A phenylalanine on a short stretch of helix marks this site on the pyruvate synthase subunit PorD, with methionines beside it and a strand close by. The binder is an 87-residue helical minibinder. Nothing here has been made or assayed: structures and binding effects alike are computed.

Target sequence: MPHPGNSEEYKTGNWRTFKPILHTDKCINCMICFMVCPDSCIIVEDGKMIGFDYDHCKGCGLCAYECPKDAIEMIKERG

Starting binder: SARMARLMALGLHAASVVQRLQRGGDVRRDLREMRRAARRMAEELGDSEEIRRLREMAERVESLEDARRLLRRMKRFMLEEYLRMRQ

Folding the sequences together gives this model.
């Protein structure tokens, strides 16, 4: 039975987790990624999506999945 | 819709305030801005018991963590309106 305790967090996969990157040339600033991000990691300035708060992002991929313009790419993070 | 655009503007403003708080911003000003944004969103959404609780959360915001919880609640209302429009 999987145990959801904090011990799983020490293995977070910081070596193997994926992180989102923004392709600004494709982004239309629809903010769907902002609405769906469970950790509120979408950074917006002056009405424009400009990036991600990687200190709080858990790499879930919802922003990339929901982006209608495929402006968000999940890349493998090593280290 | 015009309502969705207004809700989005309020939610995005609240998010920018939380980001300033995280970076060590002016706490009193930023908490006031959080309360103001949430009150305005409540005005857009009406008088239901859920919206009354949003107003109460806004009045009790005293910390970064409170502001994060308030923002999460505001985003749920925004998402609900977005999903209603998509049907």
């Amino acid at each position: 039975m999987p145990h959801p305790g904090n011990s799983e967090e020490y293995k977070t996969g910081n070596w193997r987790t994926f992180k989102p990157i923004l392709h600004t040339d494709k982004c239309i600033n629809c903010m769907i990624c902002f609405m769906v991000c469970p950790d509120s990691c979408i950074i917006v300035e002056d009405g424009k999506m400009i990036g991600f708060d990687y200190d709080h992002c858990k790499g879930c991929g919802l922003c990339a999945y929901e982006c209608p313009k495929d402006a968000i790419e999940m890349i493998k993070e090593r280290g | 819709s015009a309502r969705m655009a207004r809700l989005m503007a309020l939610g995005l403003h609240a998010a920018s305030v939380v980001q300033r708080l995280q970076r060590g911003g002016d706490v009193r000003r930023d908490l006031r801005e959080m309360r103001r944004a949430a009150r305005r969103m409540a005005e857009e959404l009406g008088d239901s018991e859920e919206i009354r609780r949003l107003r109460e959360m806004a009045e009790r915001v005293e910390s970064l963590e409170d502001a994060r919880r308030l923002l999460r609640r505001m985003k749920r209302f925004m998402l609900e309106e977005y999903l209603r429009m998509r049907q």

At the outset, binder helix 1 lays Met8 against target Met31 and Met35, Leu12 against Phe34 and Val44, and Ala15 against Phe34. From helix 4, Lys75 hydrogen-bonds to target Ser40 and the backbone of Phe34 and Cys37, while Met78 and Tyr82 cover the region around Met35. All mutations are in the binder, and each design is compared with the parent sequence, the best one up to that point.

The first design is G11A/Q19T/E33G. Gly11 grazes target Phe34, while Gln19, also on helix 1, and Glu33 on helix 2 have no lasting contact. This variant is predicted to bind no differently from the parent sequence, which stays. Ala11 packs against Phe34, Thr19 brushes Val44, and binder Arg23 and Arg86 pair with target Glu45 and Glu66, all without net benefit.

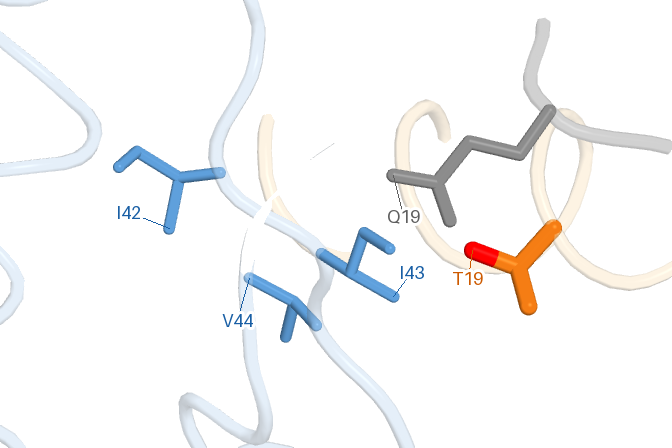
Q19T near target Ile42, Ile43 and Val44, with the old side chain gray, the new one orange and target residues blue. Here and below, any dashes link polar atoms that lie close in one sampled model; the description keeps to bonds found in a majority of the models.

Q19K/L79E/Y82H changes the free Gln19 and two helix 4 residues: Leu79, which skims target Met35, and Tyr82, which rests on Ile32 and Met35. In the prediction, these mutations hurt binding and are dropped. No reliable pose emerges. A charge and a smaller, polar ring may suit this hydrophobic surface poorly.

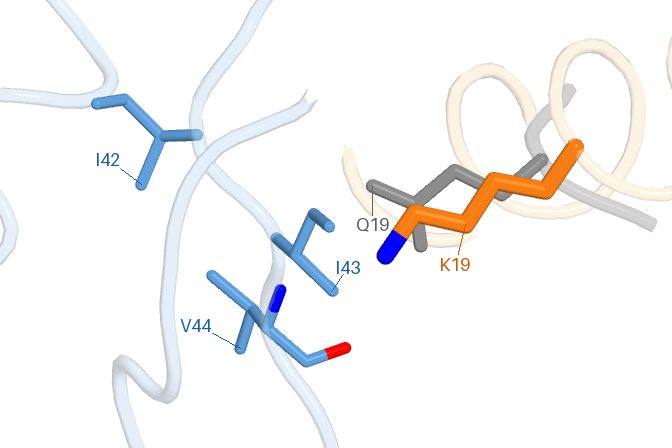
Q19K laid onto the parent pose, near target Ile42, Ile43 and Val44.

In M8Y/G11A/L71E, Met8 starts out against target Met31 and Met35, Gly11 just reaches Phe34, and Leu71 on helix 4 just reaches Ser40. The computed outcome is a loss of binding, so the parent sequence stands. The binder cannot be placed with confidence. Since Ala11 was tolerated earlier, the bulky tyrosine or the new carboxylate is the likelier cause.

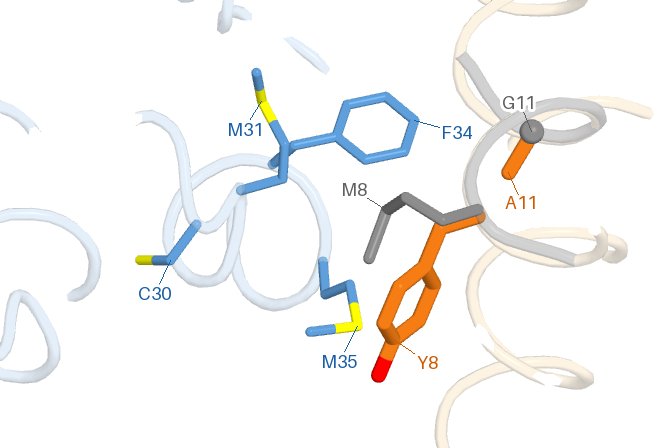
M8Y and G11A laid onto the parent pose, with target Cys30, Met31, Phe34 and Met35.

G11A/R53E/E81Q combines the glycine beside target Phe34 with Arg53 on helix 3 and Glu81 on helix 4, neither in steady contact. Following these mutations, the modelled complex shows unchanged binding, and none is kept. Ala11 again packs on Phe34, but one added methyl group seems to count for little here.

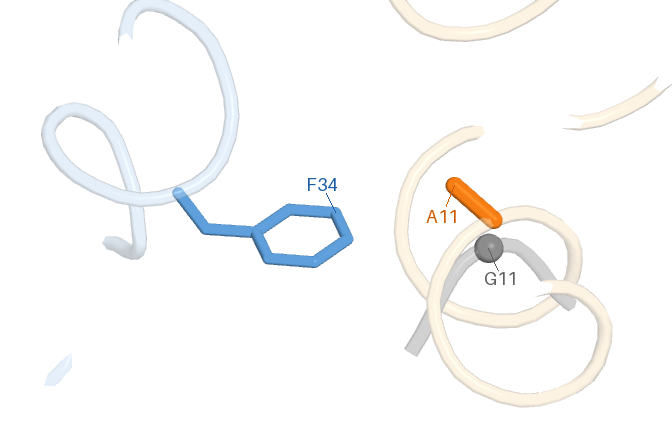
G11A beside target Phe34.

G11A/S16T/Q19T lies wholly on helix 1, where Gly11 grazes target Phe34 and Ser16 and Gln19 hold no steady contact. This variant is predicted to be a far stronger binder and becomes the parent sequence. The pose shifts: Thr16 and Thr19 pack against target Glu45 and hydrogen-bond to the backbone of Asp46 and Val44, respectively. Binder Ala15 gains Val44, and Arg20 forms a salt bridge with Glu45. The helix appears to have anchored along the strand. Relative to the first design, this one both adds S16T and omits E33G, so no single mutation can take the credit.

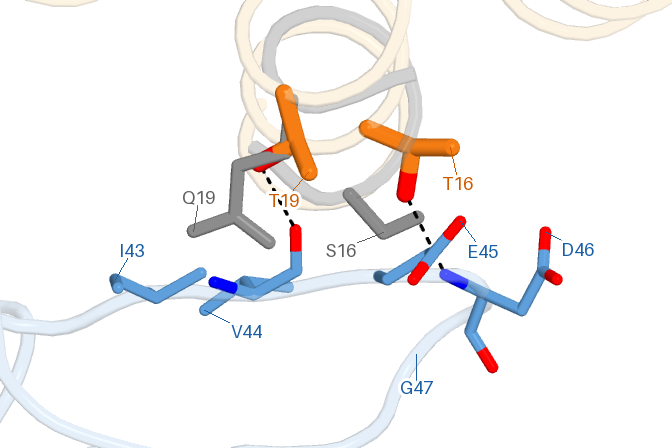
Q19T and S16T, with the old binder laid onto the new pose, along target Ile43 to Gly47.

A38L/M41L/R53D alters positions on helices 2 and 3 that have no steady hold on the target. The combination is computed to hurt binding badly and is set aside. It yields no trustworthy pose, which the contacts do not explain.

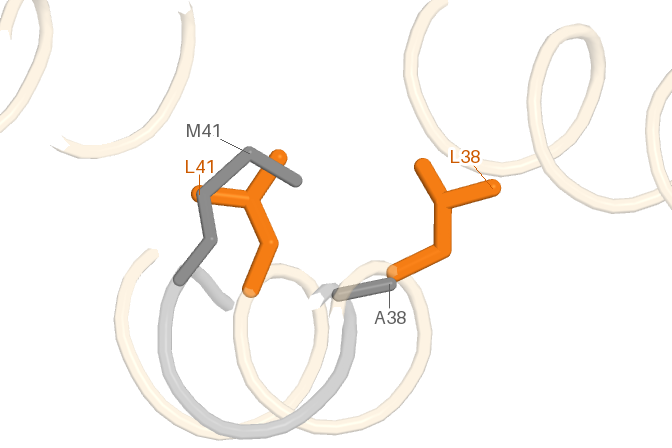
A38L and M41L, with no target residue near enough to draw.

L12M/A37V/L71I replaces Leu12, which lies on target Met31, Leu71, now on Phe34, and Ala37 on helix 2, which has no partner. The predicted outcome is a large loss of binding, leaving the parent sequence in place. Met12 and Ile71 keep those contacts, but binder Tyr82 comes off target Ile32. Why such mild mutations cost so much is unclear.

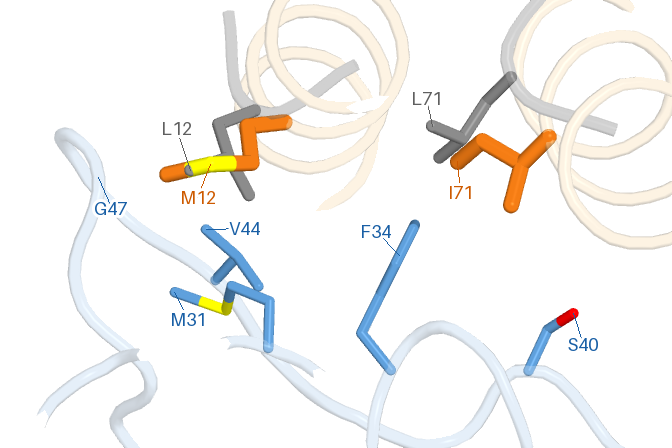
L12M and L71I among target Met31, Phe34, Ser40, Val44 and Gly47.

R20E/R23K/L71I changes two helix 1 arginines that form salt bridges with target Glu45, Arg20 also reaching Asp46, plus the leucine on Phe34. The modelled complex shows severely impaired binding, and the design is dropped. Lys23 preserves its salt bridge, but Glu20 puts a negative charge next to Glu45. Binder Thr16 loses its packing there, and Ile71 only brushes Phe34. Repulsion at this acidic edge is a plausible cause.

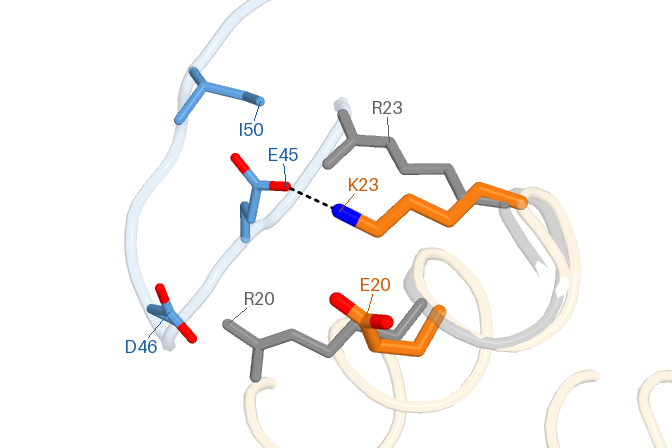
R20E and R23K near target Glu45, Asp46 and Ile50.

In A37V/R53D/L71I, only Leu71 has a steady target contact, with Phe34. The variant is predicted to be a stronger binder and takes over as the parent sequence. Ile71 still packs on Phe34, and the other two positions remain uninvolved, so contacts do not account for the gain. Each of these mutations appeared earlier in a design that lost ground, which shows how little a group's result says about its members.

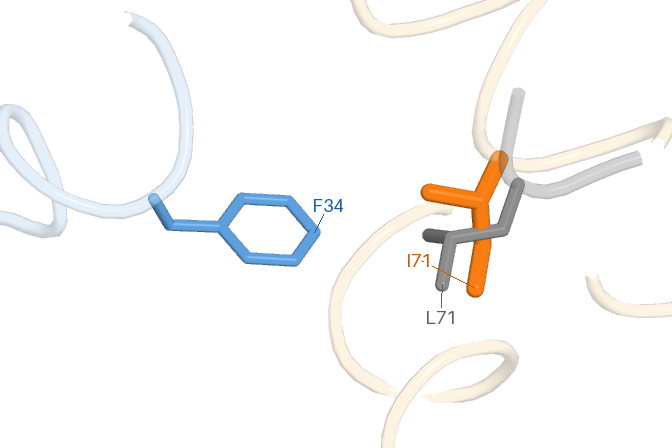
L71I beside target Phe34.

L12M/M41L/E62K takes Leu12, now against target Met31, Phe34 and Val44, together with Met41 and the loop residue Glu62, both without target partners. These mutations are predicted to hurt binding greatly and are not retained. There is no dependable pose. Only position 12 was at the interface, but that does not establish it as the cause.

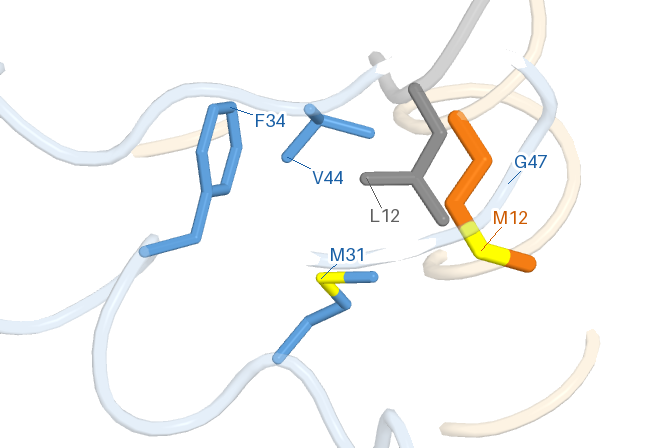
L12M with target Met31, Phe34, Val44 and Gly47.

T19D/L79N/Y82H touches both binding helices. Thr19 hydrogen-bonds to the backbone of target Val44 and packs on Glu45, Leu79 rests on Val36, and Tyr82 covers Ile32 and Met35 while hydrogen-bonding to Glu66. The computed outcome is a steep loss of binding, and the parent sequence remains. The pose becomes uncertain. Aspartate would bring like charge toward Glu45, and the other two mutations would remove hydrophobic cover.

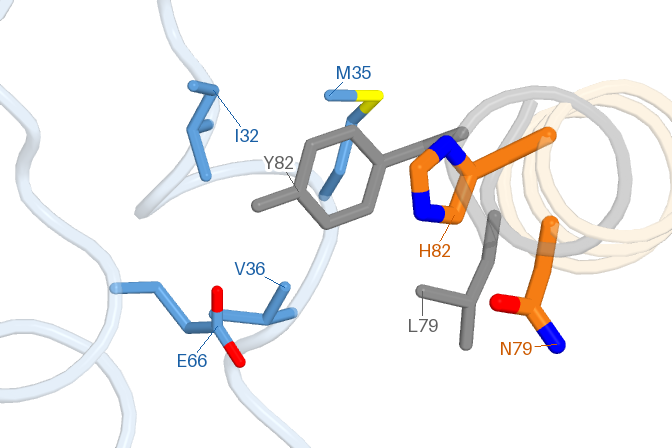
Y82H and L79N laid onto the parent pose, with target Ile32, Met35, Val36 and Glu66.

A11W/Y82R/R86L replaces Ala11 on target Phe34, Tyr82 on Ile32, Met35 and Glu66, and Arg86 on helix 4, which forms a salt bridge with Glu66. Following these mutations, predicted binding is heavily impaired, so they are discarded. No convincing pose is found. Tryptophan may be too large for the alanine's space, arginine is a poor substitute for an aromatic face, and leucine cannot pair with a glutamate.

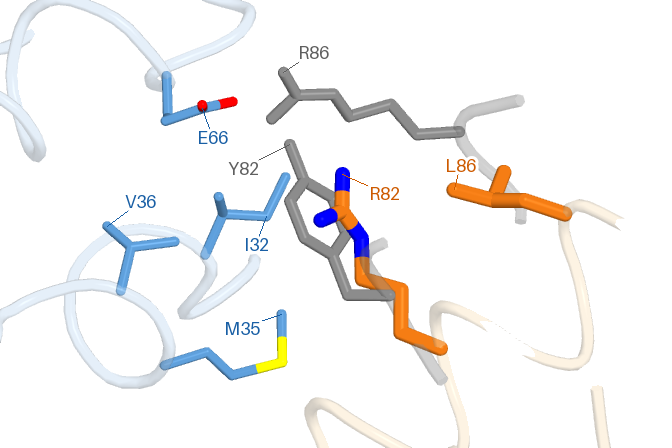
Y82R and R86L laid onto the parent pose, with target Ile32, Met35, Val36 and Glu66.

A38L/E62K/E81Q changes residues on helix 2, a loop and helix 4, none steadily touching the target. This variant is computed to bind more strongly and becomes the parent sequence. The new side chains make no steady contact either, but helix 1 repacks. Binder Met8 moves from target Met31 and Met35 to Cys30, Ala11 takes up both methionines, and Met4 leaves Met35. The effect is presumably indirect.

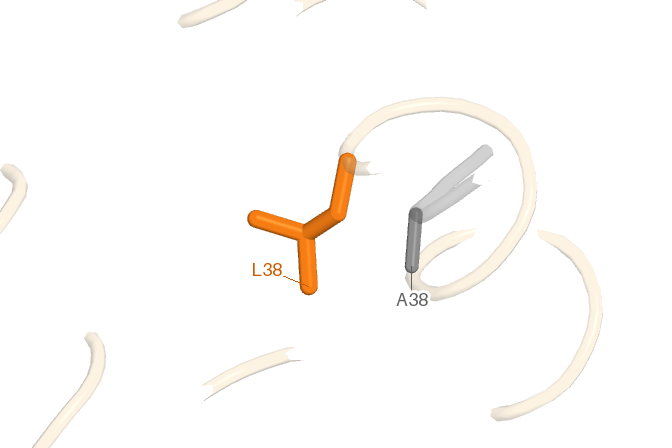
A38L, with the old binder laid onto the new pose and no target residue near enough to draw.

M8Y/T16S/T19Q concerns Met8 on target Cys30, Thr16 grazing Val44, and Thr19, hydrogen-bonded to the Val44 backbone. The mutations are predicted to hurt binding markedly and are left behind. Tyr8 adds target Ile32, and Gln19 keeps the hydrogen bond while packing on Ile43 and Val44. However, binder Leu12 loses Met31, Gln22 loses its hydrogen bond to target Asp53, and Arg23 loses Glu45. The local gains seem to come at the expense of the whole helix's fit.

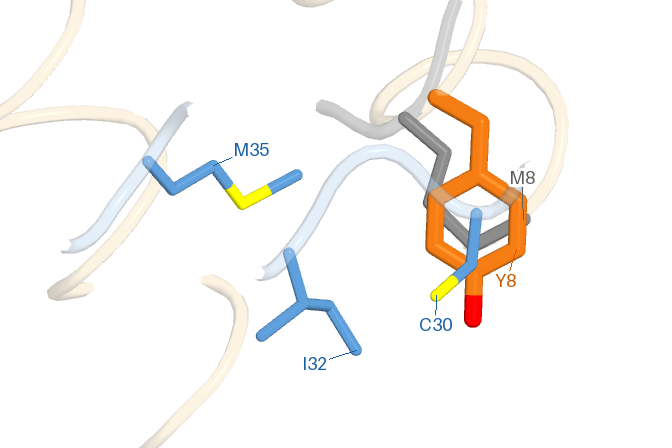
M8Y near target Cys30, Ile32 and Met35.

L12M/M41L/D47L swaps Leu12, which contacts target Met31, Val44 and Gly47, along with Met41 and the loop residue Asp47, both clear of the target. The predicted outcome is no real change in binding, so the parent sequence is kept. Met12 holds Met31 and Gly47 but gives up Val44. Methionine can apparently be tolerated here, so its earlier results may depend on the surrounding sequence.

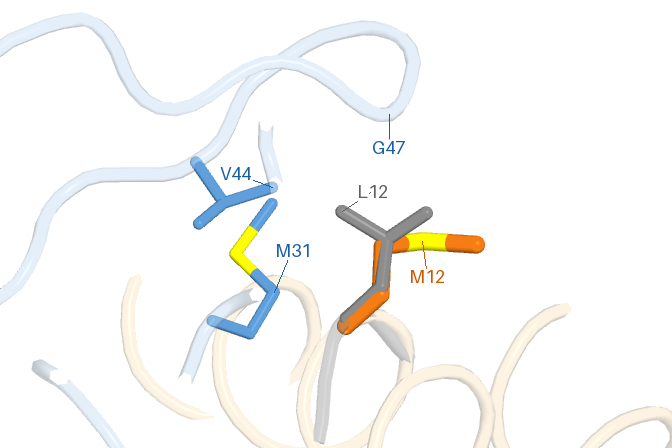
L12M with target Met31, Val44 and Gly47.

A11N/L12E/A15Q alters the middle of helix 1, where Ala11 meets target Met31 and Met35, Leu12 meets Met31, Val44 and Gly47, and Ala15 meets Phe34 and Val44. The modelled complex shows greatly impaired binding, and the mutations are dropped. No credible pose remains, probably because polar and charged groups would have to shed water against a hydrophobic patch.

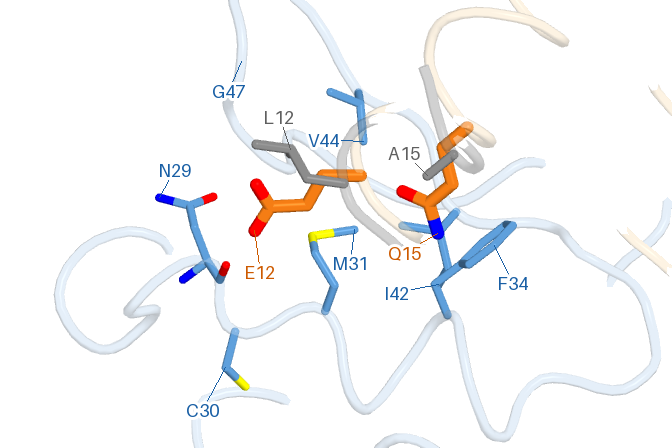
L12E and A15Q laid onto the parent pose, near target Met31, Phe34, Val44 and Gly47.

The best design overall carries G11A/S16T/Q19T/A37V/A38L/R53D/E62K/L71I/E81Q. It has a confidently modelled interface and is predicted to bind far better than the starting binder.

Final binder: SARMARLMALALHAATVVTRLQRGGDVRRDLREMRRVLRRMAEELGDSEEIRDLREMAERVKSLEDARRLIRRMKRFMLEQYLRMRQ

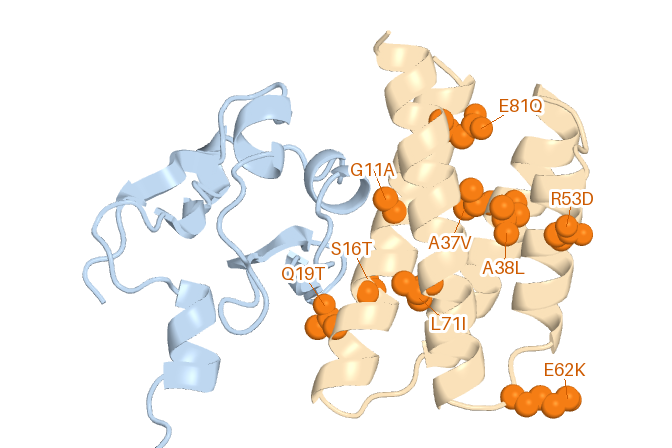
The final complex, with the target pale blue, the binder pale orange and side chains that differ from the start as orange spheres.

The predictions favor a nonpolar cover over target Phe34, Met31, Met35 and Val44. Binder helix 1 supplies it with alanines at 11, 14 and 15, leucine at 12 and valine at 18, while Met8 reaches Cys30. Helix 4 adds Met78 on Phe34, Leu79 on Val36, and Tyr82 across Ile32, Met35 and Val36. Lys75, never varied, retains its hydrogen bonds to Ser40 and the target backbone.

Around that core, the models favor polar partners: binder Thr19 for the Val44 backbone, introduced together with Thr16, Gln22 for target Asp53, Arg23 for Glu45, and Tyr82 and Arg86 for Glu66. They disfavor designs with acids at 19 or 20, large aromatics at 8 or 11, polar residues in the hydrophobic core, or histidine or arginine in place of Tyr82. These preferences all come from grouped mutations, and positions away from the interface can move predicted binding either way, so each combination needs its own evaluation.